# Substitutions in a minibinder against a bacterial putative pterin-4-alpha-carbinolamine dehydratase

Target sequence: MTRPQIPDTAIPDGWTRDGDAIARRFTFANFSQAWGFMSRVALLAEAADHHPDWRNVWNRVDIRLTTHDAGGLTAKDTDLARAINDLKDDHRT

Starting minibinder: MKKLRLTADEAIELLDEMRDEYLELKRDKLSDETKELIKFFFDFHKSYVKKKKEKAKKNGNEKYIDIEYEISENEGYISLSA

Predicted complex (target, then binder):
């Protein structure tokens, strides 16, 4: 018997369940800021040994997290999502 | 666009081609700083593929990489899984 999926209460702020994944859209002032953000997320992903699915349209970045080996969400997904949220918060005034 | 199953070496070659295509499509709209960020992003993906290749050799496992991607004038999508 496999464990149940990650409950909605474990999904970090701003992320939404999307099938077997969680996803969040980030919007920036311009293309350069979007790519700066993606570069920072790449460093977090490398450190976590966990690679997201990415989409960029101009100033928008869509990030989707799932654990393919598990066929769904694991703590790797929610931990990385939380780390990504902390990265966004570092740009607050 | 279609899902591709590639060896690690083929995936690295494809990532280089994708980077070049992305930079060419965006050439006249990009600052030098942004071009370097795009190059870094693709170098990151290549590093990830190389890491998966080395891990697979150590474990004696399959080293194929599944890639799904699309690059157009205004957007890029990339999904990598082993």
């Amino acid at each position: 018997m496999t464990r149940p999926q990650i409950p909605d209460t474990a999904i970090p702020d701003g992320w939404t369940r999307d099938g077997d994944a969680i996803a969040r859209r980030f919007t920036f002032a311009n293309f350069s800021q979007a790519w700066g953000f993606m570069s920072r997320v790449a460093l977090l992903a490398e450190a976590a040994d966990h690679h997201p699915d990415w989409r960029n349209v101009w100033n928008r970045v869509d990030i989707r997290l799932t654990t393919h080996d598990a066929g769904g969400l694991t703590a790797k997904d929610t931990d990385l999502a939380r780390a990504i949220n902390d990265l966004k918060d570092d740009h607050r005034t | 666009m279609k899902k591709l199953r590639l060896t690690a070496d083929e995936a690295i070659e494809l990532l280089d081609e994708m980077r070049d295509e992305y930079l060419e499509l965006k050439r006249d709209k990009l600052s030098d700083e942004t071009k370097e960020l795009i190059k870094f992003f693709f170098d990151f993906h290549k590093s990830y593929v190389k890491k998966k290749k080395e891990k697979a050799k150590k474990n004696g496992n399959e080293k194929y990489i599944d890639i799904e991607y699309e690059i157009s004038e205004n957007e890029g999508y990339i999904s990598l899984s082993a």

The site combines a helical face of the target (F31 to E46), the loop bearing H51, and a strand running from D53 toward W58. Binder helix 2 lies along the helical face, helix 1 reaches its F31 end, and strand 3 pairs with the target strand. All structures and binding changes are computational predictions, not measurements. Each mutant is built on, and compared with, the current lead.

## 1. Mutant L37A/H45E/K55E/S79R

In binder helix 2, L37 contacts target W35 and G36, H45 hydrogen-bonds to target H51, and K55 forms a salt bridge with target D49. S79, in strand 3, hydrogen-bonds to target D53.

The combination is expected to enhance affinity and becomes the current lead. E45 hydrogen-bonds to both target H51 and W54, while A37 and R79 only graze the target and E55 disengages. A carboxylate suits these two ring NH donors, although no single substitution can be credited.

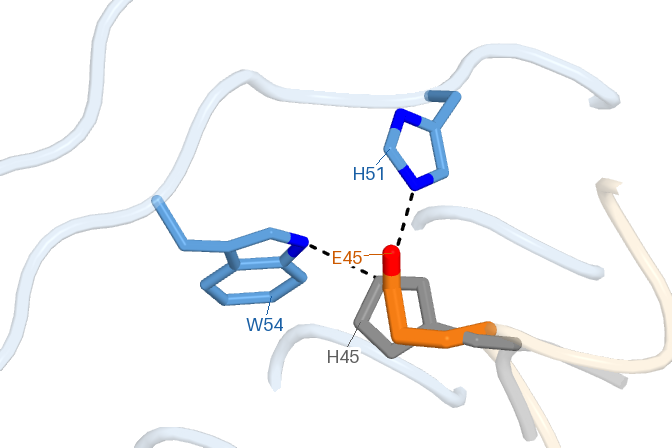
H45E beside target H51 and W54, with the old side chain gray, the new one orange and target residues blue. In every panel, a dashed line is a polar contact in that particular model; the description keeps to bonds found in a majority of the models.

## 2. Mutant G76L

G76, in binder strand 3, makes only glancing contact with target N56 and V57.

Leucine is predicted to stabilize the complex greatly and is retained. It rests against target W35, and the backbone hydrogen bond to target N56, lost in the first mutant, returns. Leucine probably both covers exposed indole surface and steadies the strand better than flexible glycine.

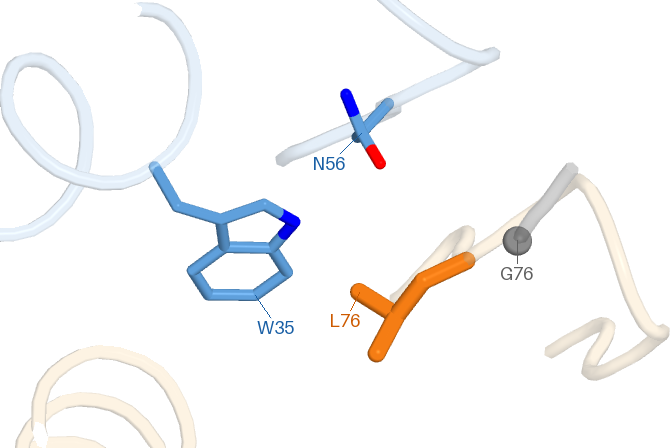
G76L with target W35 and N56.

## 3. Mutant Y22F

Y22, in binder helix 1, contacts target W35 and hydrogen-bonds to target N56.

The mutant scores level with the current lead and is not kept. F22 loses the hydrogen bond but touches both target F31 and W35, so added aromatic contact may offset the missing hydroxyl.

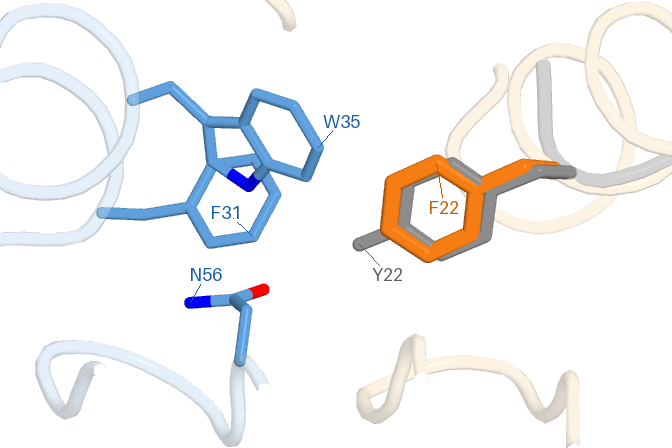
Y22F with target F31, W35 and N56.

## 4. Mutant F44Y

F44, in binder helix 2, lies against target A42 and E46.

Tyrosine is expected to help and is carried forward. It keeps those contacts and also reaches target A45, H51 and W54. The longer, polar-tipped side chain plausibly suits this partly polar patch.

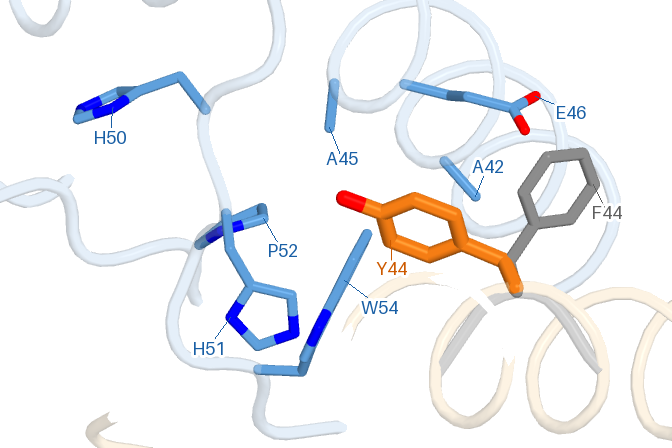
F44Y with target A42, A45, E46, H51 and W54.

## 5. Mutant Y77F

Y77, in binder strand 3, leans against target R55.

Predicted affinity is essentially unchanged, and tyrosine stays. F77 makes the same contact, suggesting that the hydroxyl contributes little.

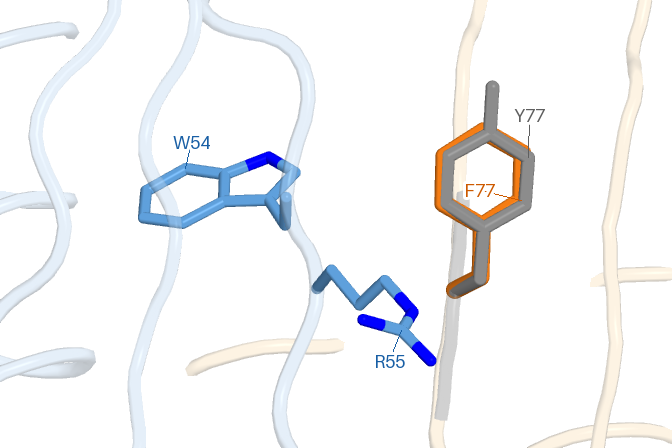
Y77F with target W54 and R55.

## 6. Mutant S81R

S81, at the end of binder strand 3, just brushes target H68.

This mutant scores above the current lead and replaces it. R81 lies against target H68 and forms a salt bridge with target D53, gains that apparently outweigh the nearby positive charge of target R64.

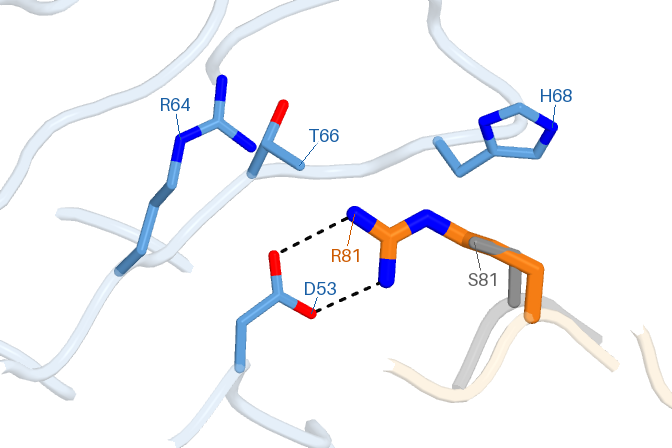
S81R with target D53, R64, T66 and H68.

## 7. Mutant Y22L/I38T/F40A/E45H

Binder Y22 and I38 both contact target W35, with Y22 also bonding to target N56. F40 covers target S39 and L43, and E45 hydrogen-bonds to target H51 and W54.

The set is expected to reduce affinity sharply and is discarded. L22 and T38 still touch target W35, but A40 loses contact, and the hydrogen bonds from position 22 to target N56 and from 45 to target H51 disappear. Reduced nonpolar coverage is a likely contributor, though the effects cannot be separated.

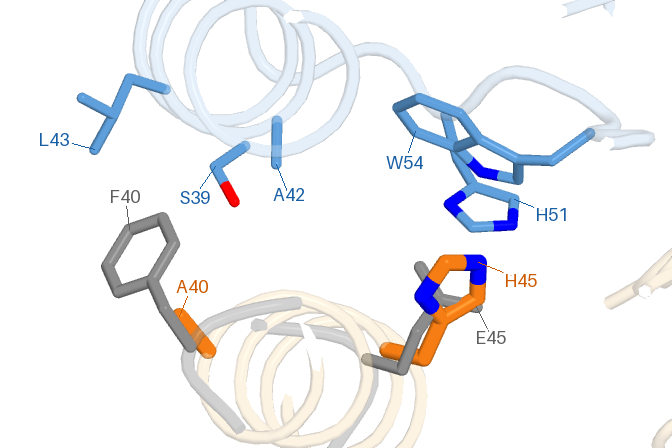
E45H and F40A with target S39, L43, H51 and W54.

## 8. Mutant D32P

D32, at the start of binder helix 2, has no persistent target contact.

Proline is predicted to be neutral and is not adopted. It also stays clear of the target, and a helix's first turn generally tolerates proline.

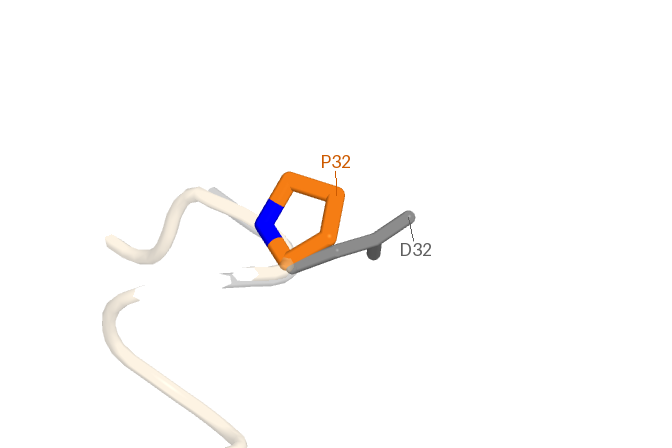
D32P, with no target residue near enough to be drawn.

## 9. Mutant T34Y/Y44I/Y48H/E75S

In binder helix 2, T34 contacts target F31 and hydrogen-bonds to target S32, Y44 spans the patch from target A42 to W54, and Y48 touches target H51. E75, in strand 3, forms a salt bridge with target R55.

Together these are predicted to destabilize the complex severely, so the current lead stands. H48 still meets target H51, but Y34 only rests against target S32, I44 reaches only target A42 and E46, and S75 lacks the salt bridge. These losses probably accumulate.

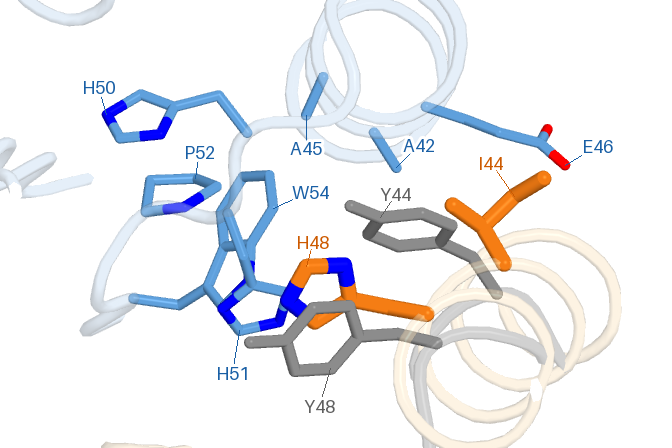
Y44I and Y48H with target A42, E46, H51 and W54.

## 10. Mutant F41R/N74Q/R79M/L80V

F41, in binder helix 2, sits among target W35, M38 and W54. Binder loop residue N74 touches target W58, while strand residues R79 and L80 touch target D53 and H51, respectively.

The mutant scores far below the current lead and is dropped. Q74, M79 and V80 keep those partners, but R41 loses target M38, and binder E45 disengages from target W54. Placing a charge in this nonpolar cluster is a plausible, unisolated cause.

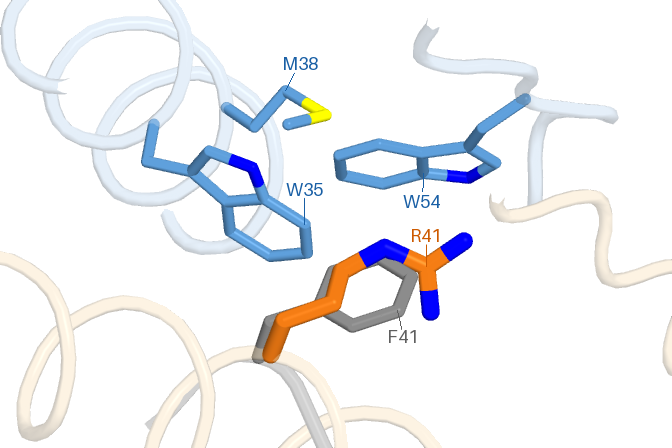
F41R with target W35, M38 and W54.

## 11. Mutant R79N

Binder R79 lies against target D53, close to the like-charged target R64.

Asparagine is expected to hurt, and arginine stays. N79 gains a hydrogen bond to target D53 and removes the like-charge pairing, so the contacts do not explain the outcome.

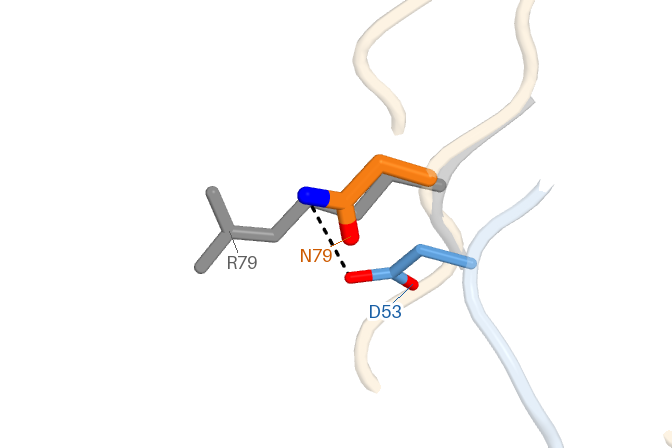
R79N with target D53.

## 12. Mutant Y22F/K26M/K29E/S31T

In binder helix 1, Y22 contacts target W35 and N56, and K26 touches target F31. Binder K29 and loop residue S31 have no lasting target contacts.

The combination is predicted to stabilize the complex and becomes the current lead. F22 contacts target F31 and W35, M26 and E29 both reach target F31 and W58, and T31 skims target S32. Fuller coverage of these aromatic rings may be responsible. Because Y22F alone is neutral, the gain probably requires at least one other substitution.

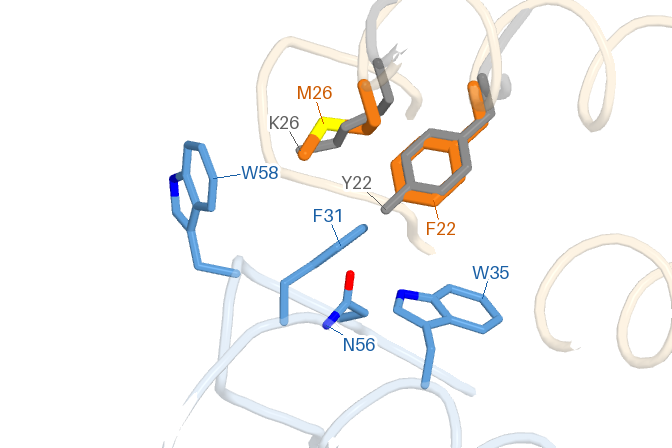
Y22F and K26M with target F31, W35, N56 and W58.

## 13. Mutant Y44K

Binder Y44 contacts target A42, A45, E46, H51 and W54.

Lysine scores on a par with tyrosine, which remains in place. K44 touches only target A42 and E46 but forms a salt bridge with the latter, which may compensate for the narrower coverage.

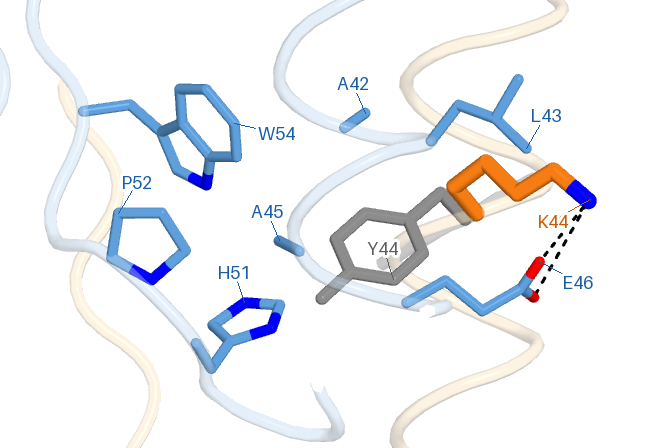
Y44K with target A42, E46, H51 and W54.

## 14. Mutant F22Y/L30F/N74P/L76P

Binder F22 contacts target F31 and W35, and loop residue L30 grazes target F31. Binder N74 and L76 make backbone hydrogen bonds to target W58 and N56, respectively.

These substitutions are expected to hurt greatly and are rejected. The mutant cannot be placed reliably on the target, so its contacts are unknown. Proline lacks a backbone NH, and two prolines could well disrupt the strand pairing.

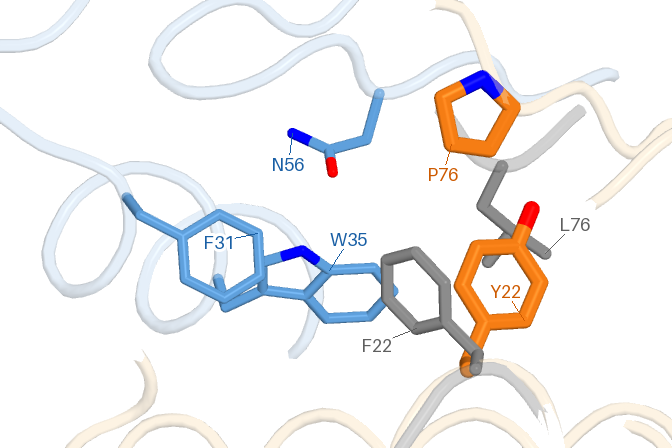
L76P and F22Y laid onto the earlier design's pose, with target F31, W35 and N56.

## 15. Mutant F41Q

Binder F41 occupies the cluster formed by target W35, M38 and W54.

Glutamine is expected to reduce affinity and is not kept. Q41 touches the same residues, but a polar amide probably suits them less well than a phenyl ring, consistent with the arginine in mutant 10.

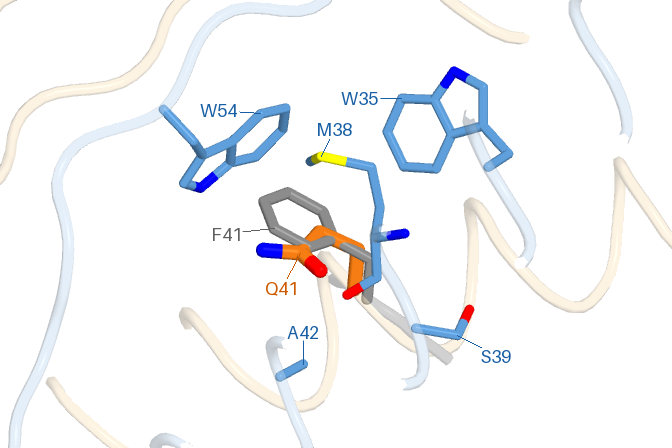
F41Q with target W35, M38 and W54.

## 16. Mutant I78K

I78, in binder strand 3, makes a backbone hydrogen bond to target W54.

The mutant scores far below the current lead and is set aside. No reliable bound arrangement emerges. Lysine could make the same backbone bond, so the likelier problem is a charge replacing a nonpolar, strand-favoring side chain near target W54.

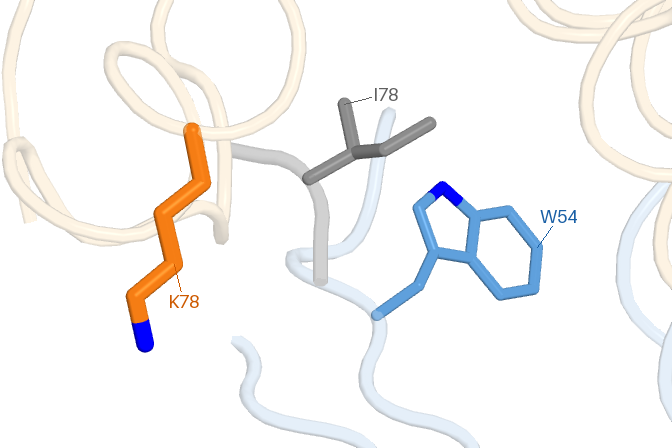
I78K laid onto the earlier design's pose, with target W54.

## What the predictions favor

The best design is mutant 12, which scores far above the starting minibinder and has a confidently predicted interface. It carries Y22F, K26M, K29E, S31T, L37A, F44Y, H45E, K55E, G76L, S79R and S81R.

Final sequence: MKKLRLTADEAIELLDEMRDEFLELMRDELTDETKEAIKFFFDYEKSYVKKKKEEAKKNGNEKYIDIEYEISENELYIRLRA

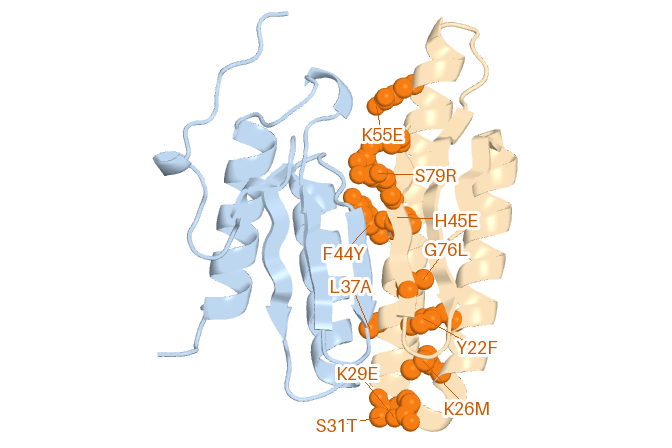
The final complex, with the target pale blue, the binder pale orange and side chains that differ from the start as orange spheres.

The predictions favor nonpolar coverage of the target's aromatic residues: binder F41 among target W35, M38 and W54, leucine at binder 76 against target W35, and isoleucine at binder 78. Binder F22, M26 and E29 around target F31 and W58 are supported only as part of a group.

At the polar end of the site, the predictions favor tyrosine or lysine at binder 44 beside target E46, and arginines at binder 79 and 81 near target D53. Glutamate at binder 45 pairs with target H51 and W54, though its effect is never isolated.

Polar or charged residues at binder 41 and a lysine at 78 are disfavored. So, on the evidence of combined substitutions, are prolines where the binder pairs with the target strand and the loss of several large contacting side chains at once.